How do you cover a surface where arginines and lysines sit beside exposed hydrophobic side chains, partly on helices and partly on a long, proline-rich loop? That is the problem posed by this site on the antitoxin Xre/MbcA/ParS-like toxin-binding domain-containing protein from Sphingomonas. All structures and binding outcomes here are computed, not measured.

Target sequence: MTSSLIDQIENFLGQHSMSPITFGRKALGDPHFVRDLRGGRDVRLSTVERVKEFMEGYRADQPPFVKQPRRHRRTAPGMATA

The starting binder, a 77-residue helical miniprotein: PFDEILAIYEEVGEIDSDLEELGEDLRENPHKYSAKDLLEFFEEEVDFVLAQKGELYSEEEKQEFREGKERIKEIVQ

Modelled complex:
């Protein structure tokens, strides 16, 4: 049985602990993509292909998320209180 | 309000690579998304991180996520 694109994406999100926002951004540069797809939006065949290629290329080489060590920033960006 | 929101992305992005990258993309495309979009993206990402990956972060880092979300909410409203 072949899963639909949205089913494949939902499984990918759970498998990699990836947010819908991050998925849309990384796969297509479109943070709304997963939300729109869940809402029944039509998707171009080329977009389906790009998304599938992203998932195939992603799976083995990357942790789902890497926490960055804390840097030195603890105050408001660019300005300390005068 | 975009500059203020993107500054918060940058600050919190110091501890979360996905937010850092998102903020960079948004900064490179300043007219592509509304301020409400920026809030939605930040909120969804933070809520996801706290719910699904919270154990990777200290309580101080979790508070930074929550404060960043609240700061953007105040800017957008």
């Amino acid at each position: 049985m072949t899963s639909s694109l949205i089913d494949q994406i939902e499984n990918f999100l759970g498998q990699h602990s990836m947010s819908p926002i991050t998925f849309g951004r990384k796969a297509l540069g479109d943070p709304h993509f997963v939300r729109d797809l869940r809402g029944g939006r039509d998707v171009r065949l080329s977009t389906v292909e790009r998304v599938k290629e992203f998932m195939e290329g992603y799976r083995a080489d990357q942790p789902p998320f890497v926490k960055q060590p804390r840097r030195h920033r603890r105050t408001a960006p660019g300005m300390a209180t005068a | 309000p975009f500059d203020e929101i993107l500054a918060i992305y940058e600050e919190v992005g110091e501890i979360d690579s996905d937010l850092e990258e998102l903020g960079e993309d948004l900064r490179e495309n300043p007219h592509k998304y509304s301020a409400k979009d920026l809030l939605e993206f930040f909120e969804e990402e933070v809520d996801f991180v706290l719910a699904q990956k919270g154990e990777l972060y200290s309580e101080e880092e979790k508070q930074e996520f929550r404060e960043g979300k609240e700061r953007i909410k105040e800017i957008v409203q």

Each candidate carries one or more swaps in the binder and is compared with the running best, initially the starting design.

The first candidate is p.Leu38Gly, in helix 3, where the leucine has no steady contact with the target. Predicted recognition is about equal to that of the running best, so the swap is dropped. Glycine makes no contact either, which probably explains the tie.

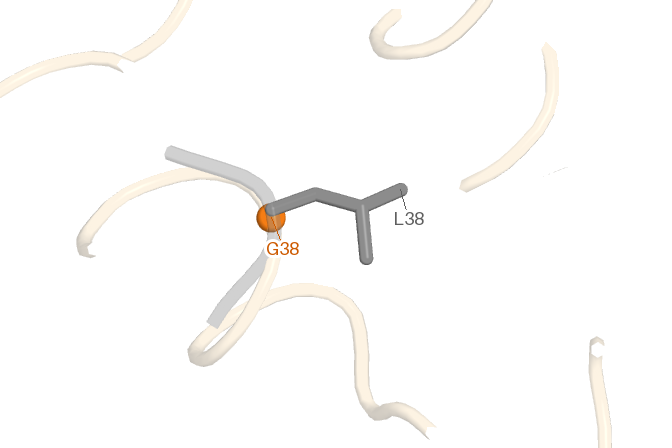
Close-up of p.Leu38Gly, with no target residue near enough to draw; in the close-ups, old side chains are gray, new ones orange and target residues blue. In every panel, a dashed line is a polar contact in that particular model; the text counts only contacts that most of the models share.

Next is p.Lys53Trp. This helix 3 lysine hydrogen-bonds to the backbone of target Ser17 and rests against that serine and Phe65. The model suggests that affinity stays about where it was. Tryptophan keeps those contacts and reaches target Val66 and Lys67, but the pose shifts. Binder Asp16 and Asp18 pair with target Lys67, while Asp18 loses its packing on target Thr22. Gains and losses seem to cancel, and lysine stays.

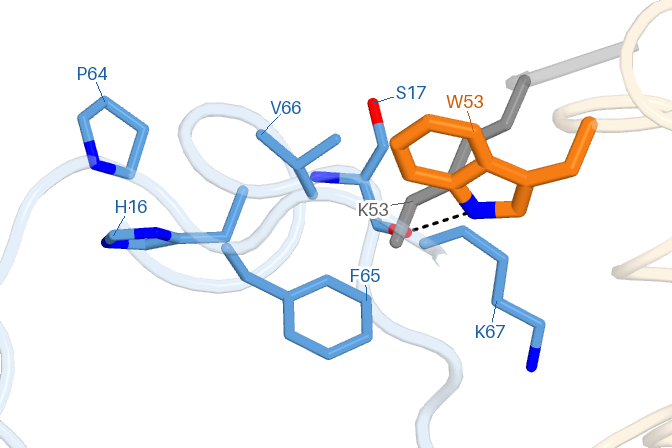
p.Lys53Trp beside target Ser17, Phe65, Val66 and Lys67.

In p.Phe48Lys, the outgoing helix 3 ring lies across target Ser17, Met18 and Ser19. The variant's predicted grip is looser than before. No reliable pose emerges, so there are no new contacts to interpret, though a flexible, charged chain is plausibly a poor substitute for a flat ring.

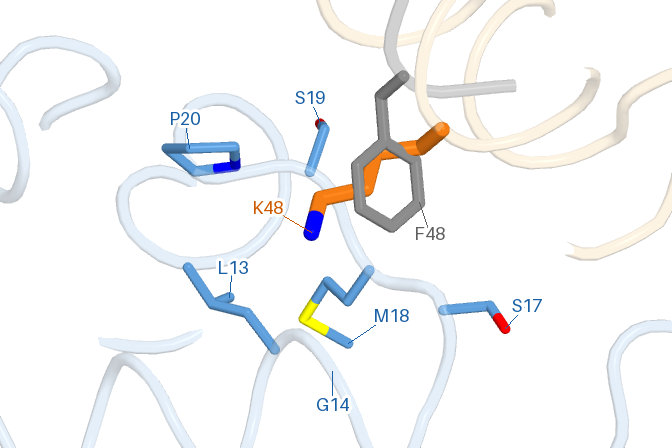
p.Phe48Lys beside target Ser17, Met18, Ser19 and Pro20.

The candidate p.Asp16Asn + p.Glu20Arg changes a loop residue and a helix 2 residue that both only graze target Gln68. It shows better predicted binding and becomes the running best. Binder Arg20 hydrogen-bonds to target Gln68, while binder Asn16 brushes Phe65 and Gln68. Arginine's reach and hydrogen-bond donors may suit this loop, but neither swap is tested alone.

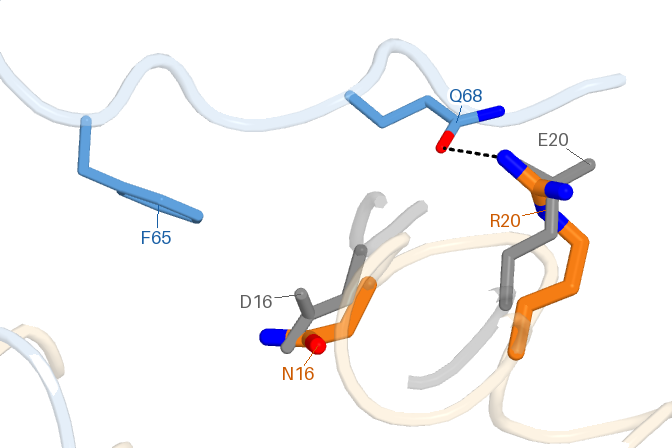
p.Asp16Asn + p.Glu20Arg beside target Phe65 and Gln68.

With p.Ile15Leu + p.Tyr33Gly, the helix 1 isoleucine starts out against target Arg70, and the loop tyrosine lightly touches target Gly29, Asp30 and Pro31. Against the running best, the pair likely loses on binding. Leucine still meets Arg70, glycine makes no steady contact, and binder Lys53 stops packing on target Ser17. Either the altered branching or the missing ring could be responsible.

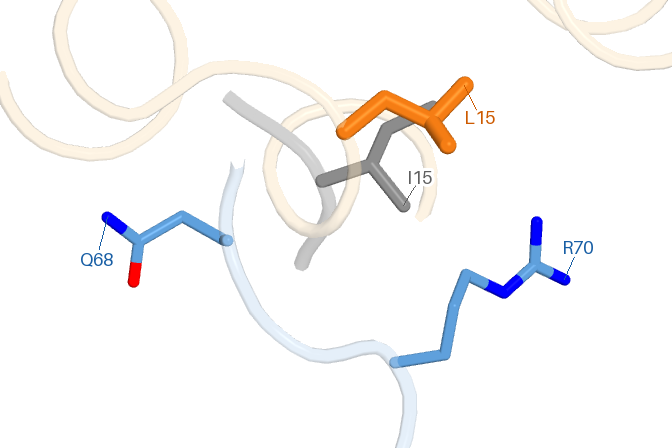
p.Ile15Leu beside target Gln68 and Arg70.

The swap p.Ile15Asp changes only that isoleucine next to target Arg70. In this variant, predicted recognition is poorer than in the running best, even though aspartate keeps the contact and adds a salt bridge to Arg70. An exposed ion pair competes with water, and perhaps cannot repay the loss of isoleucine's hydrophobic bulk.

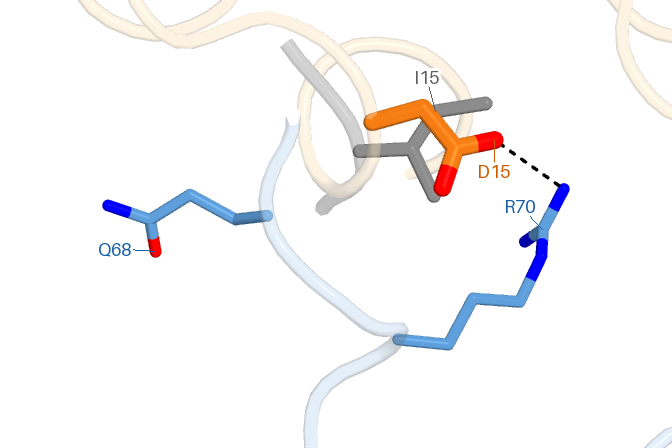
p.Ile15Asp beside target Gln68 and Arg70.

Then comes p.Glu44Arg + p.Glu61Ala. The first glutamate, in helix 3, leans on target Ile21, and the second, in helix 4, forms a salt bridge with target Lys67. The model suggests lower affinity than before. Arginine still reaches Ile21, but alanine has no steady partner, and the pose shifts, costing contacts with target Phe65, Gln68 and Arg70. The missing bridge may loosen the loop, though the added positive charge could also matter.

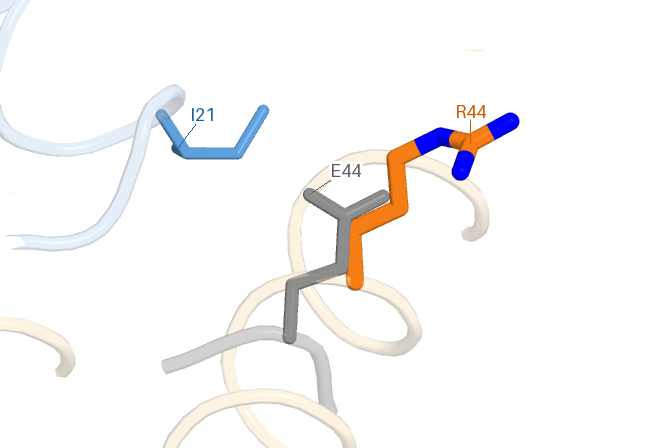
p.Glu44Arg beside target Ile21.

In p.Ser17Leu, the binder's helix 2 serine sits against target Gln68. The grip is predicted to be looser than before. Leucine finds no steady contact, and binder Glu21 loses its bridge to target Lys26, as does binder Leu56 its backbone hydrogen bond to target Lys67. The added bulk apparently finds no partner and unsettles other contacts.

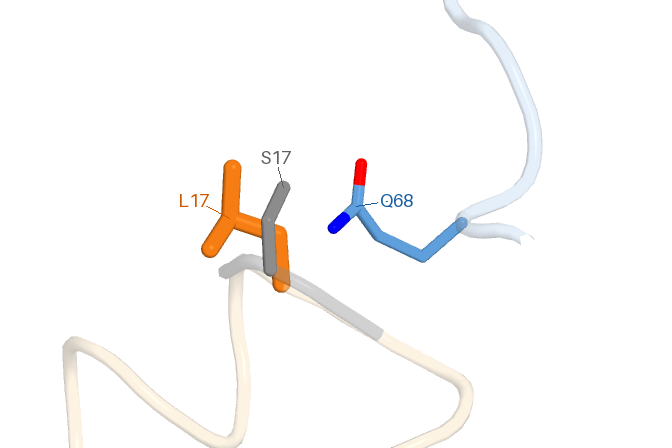
p.Ser17Leu beside target Gln68.

The swap p.Glu64Arg reverses a helix 4 charge that pairs with target Arg70. The variant shows essentially unchanged binding in the model and is not kept. The new arginine makes no steady contact, and binder Ile15 and Ser17 also let go of the target loop. The tie suggests that this bridge contributes little.

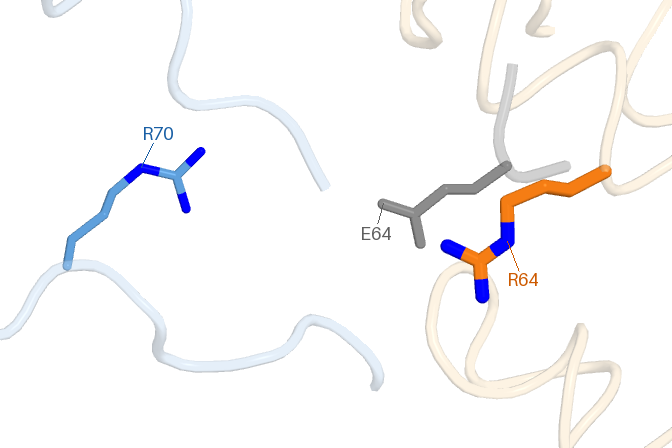
p.Glu64Arg beside target Arg70.

Now p.Phe48Lys is tried in the background carrying binder Asn16 and Arg20, again replacing the ring over target Ser17, Met18 and Ser19. Against the running best, it likely loses on binding by a wide margin. Lysine touches the same residues, while binder Asp18 loses its bridge to target Arg25. Touching is evidently not enough, and the patch probably needs a broad nonpolar face.

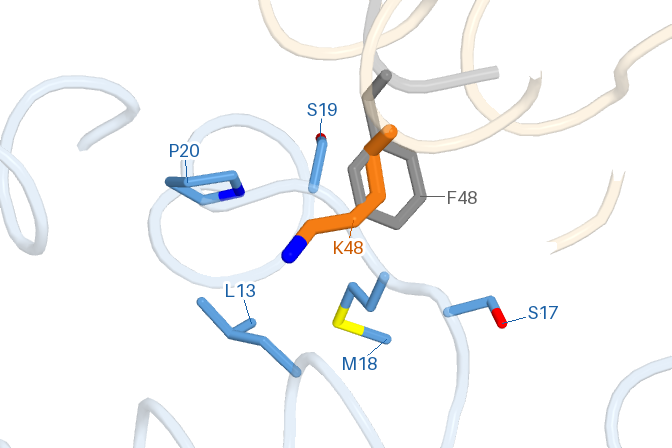
p.Phe48Lys beside target Leu13, Ser17, Met18 and Ser19.

With p.Asp18Leu, helix 2 gives up the aspartate that bridges to target Arg25. Predicted recognition is poorer than in the running best. Leucine only skims target Thr22, Arg25 and Val66, and binder Lys53 loses its hold on target Ser17. An ion pair seems to have been traded for very little packing.

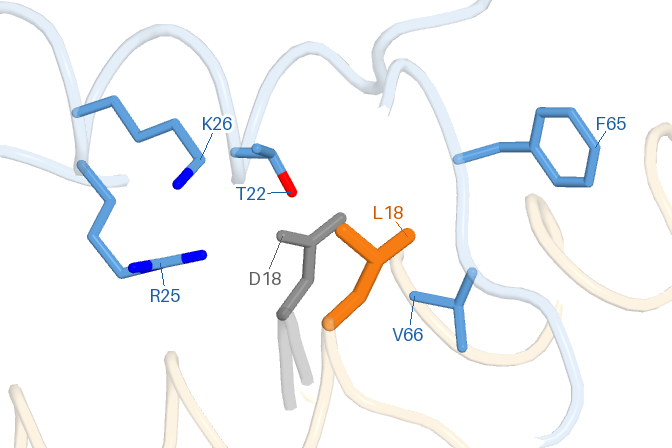
p.Asp18Leu beside target Thr22, Arg25 and Val66.

The swap p.Leu22Gln concerns a helix 2 leucine lying against target Arg25. The model leaves affinity roughly where it was, and leucine is retained. Glutamine makes the same contact, so a polar chain of similar size appears to serve as well.

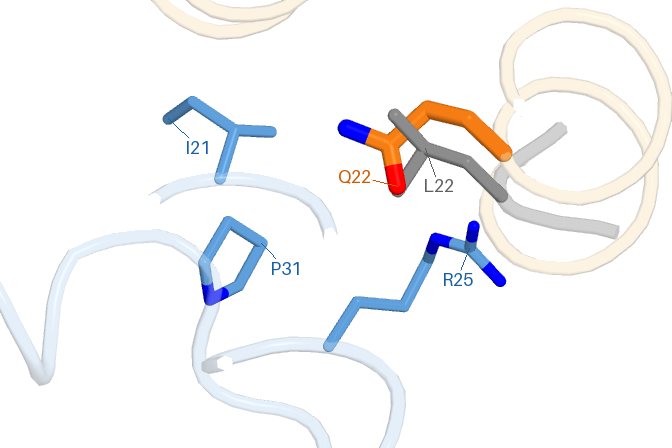
p.Leu22Gln beside target Ile21, Arg25 and Pro31.

Consider p.Ser17Arg + p.Asp25Phe + p.Lys73Arg. In helix 2, the serine touches target Gln68, and the aspartate packs and pairs with target Arg25. The helix 4 lysine has no steady contact. The predicted grip is tighter than before, and all three swaps carry forward. Binder Arg17 lies against target Val66, and binder Phe25 spreads over target Arg25, Gly29 and Pro31. Binder Arg73 stays out of contact, and binder Asp18 loses its bridge to target Arg25. Aromatic rings sit well against proline and arginine, which may explain the gain, but no swap is isolated.

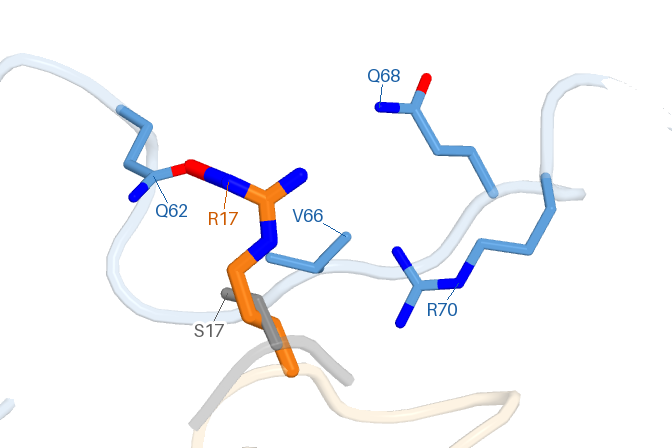
p.Ser17Arg beside target Gln62, Val66, Gln68 and Arg70.

The candidate p.Glu21Trp + p.Phe25Thr replaces that ring along with the helix 2 glutamate bridging target Arg25 and Lys26. It shows far poorer predicted binding. Both new residues pack only on target Arg25. Binder Asp18 regains its bridge and binder Leu22 reaches target Pro31, but these apparently cannot make up for losing the glutamate's charge pairing and the ring's coverage together.

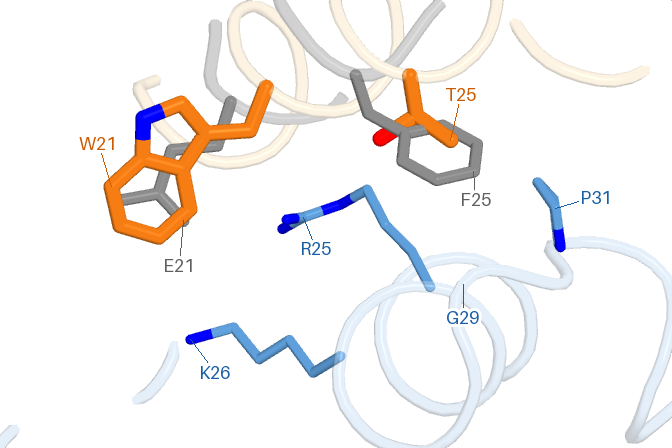
p.Glu21Trp + p.Phe25Thr beside target Arg25, Lys26, Gly29 and Pro31.

In p.Arg17Trp + p.Glu60Tyr, the arginine starts against target Val66, and the helix 4 glutamate grazes target Ala80. Against the running best, this likely loses on binding. Tryptophan meets target Arg70 instead, and tyrosine just brushes target Arg74. Leaving Val66 may be the cost, but the contacts do not settle it.

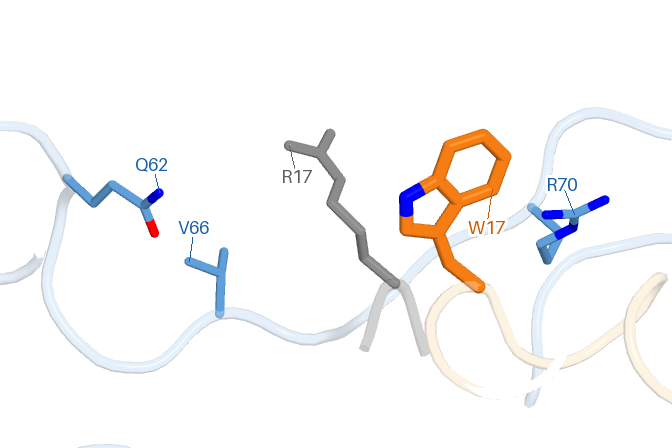
p.Arg17Trp beside target Gln62, Val66 and Arg70.

The swap p.Glu14Arg changes a helix 1 glutamate in only faint contact with target Gln68. Predicted recognition is improved, making this the running best. The pose shifts, and binder Arg14 packs along target Gln68, Pro69 and Arg70. It hydrogen-bonds to the backbone of Gln68 and Pro69, and its own backbone also pairs with that of Gln68. Binder Ile15 now meets target Lys67, while binder Arg17 rests on target Phe65 and bonds to the backbone of Pro63. A loop leaves backbone groups free for such bonds, which probably outweigh the like charge of nearby Arg70.

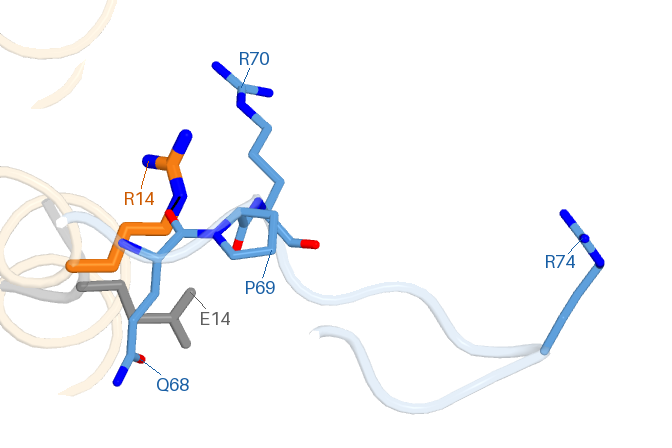
p.Glu14Arg beside target Gln68, Pro69 and Arg70.

With p.Phe41Glu + p.Glu61Leu, the binder gives up a helix 3 ring covering target Ile21, Pro31 and His32, plus the glutamate paired with target Lys67. The model suggests much lower affinity. Binder Glu41 hydrogen-bonds to His32 and still touches Ile21 but loses Pro31, and Leu61 has no steady contact. The pose shifts, taking binder Arg14 off target Gln68. Two separate anchors seem to be weakened at once, so the blame cannot be divided.

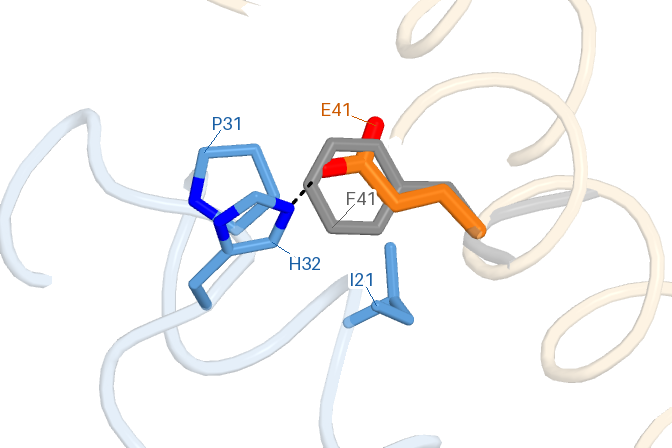
p.Phe41Glu beside target Ile21, Pro31 and His32, with the old binder laid onto the new pose.

The candidate p.Arg14Glu + p.Arg17Pro replaces the arginines that bond to the target backbone at Gln68 and Pro69, and at Pro63, respectively. Its predicted grip is far looser than before. In a shifted pose, glutamate has no steady contact and proline only packs on target Pro64. Binder Ile15 and Arg20 also leave the loop. Neither new side chain can donate those hydrogen bonds, a likely reason, and proline may also disturb helix 2.

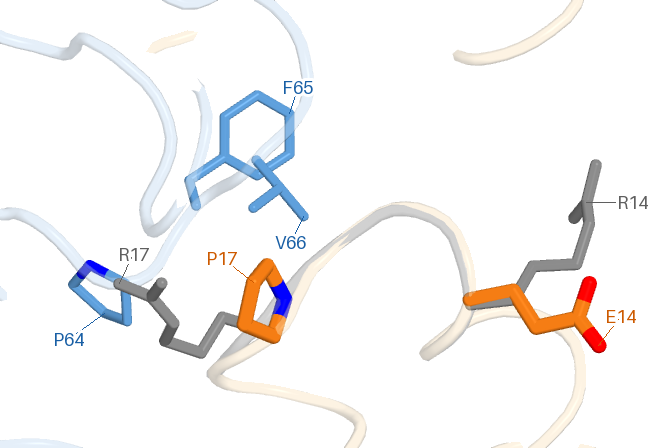
p.Arg14Glu + p.Arg17Pro beside target Pro64, Phe65 and Val66, with the old binder laid onto the new pose.

The overall best design is p.Glu14Arg + p.Asp16Asn + p.Ser17Arg + p.Glu20Arg + p.Asp25Phe + p.Lys73Arg. It has a confidently modelled interface and is predicted to bind far better than the start.

Its sequence: PFDEILAIYEEVGRINRDLRELGEFLRENPHKYSAKDLLEFFEEEVDFVLAQKGELYSEEEKQEFREGKERIREIVQ

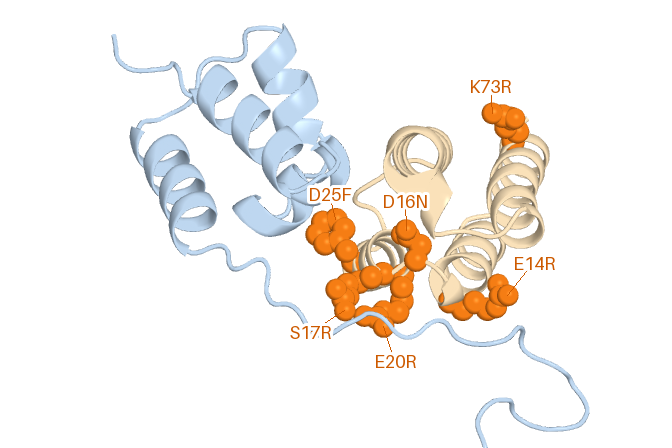
The final complex, with the target pale blue, the binder pale orange and side chains that differ from the start as orange spheres.

For this target, the predictions favor long hydrogen-bond donors facing the proline-rich loop. Binder Arg14 has the clearest support, with Arg17 and Arg20 alongside it and hydrophobic Ile15 between. They also favor aromatic cover from binder Phe48 over target Ser17 to Ser19 and, on evidence from combined swaps, from Phe41 and Phe25 around target Pro31.

Acids appear useful at particular spots: binder Glu21 against target Arg25 and Lys26, and binder Glu61 against target Lys67, though neither is tested alone. Binder Glu40 pairing with target Arg35, and binder Glu45 bonding to target Ser19 and Thr22, belong to the modelled interface but are never varied. Binder positions 22, 38, 53 and 64 tolerate the swaps tried.

The predictions argue against lysine at binder position 48, aspartate at 15, leucine at 17 or 18, and stripping away the rings or loop-binding arginines. Above all, they caution against choosing by charge alone: on this basic surface, an arginine that reaches the backbone can do better than an acid.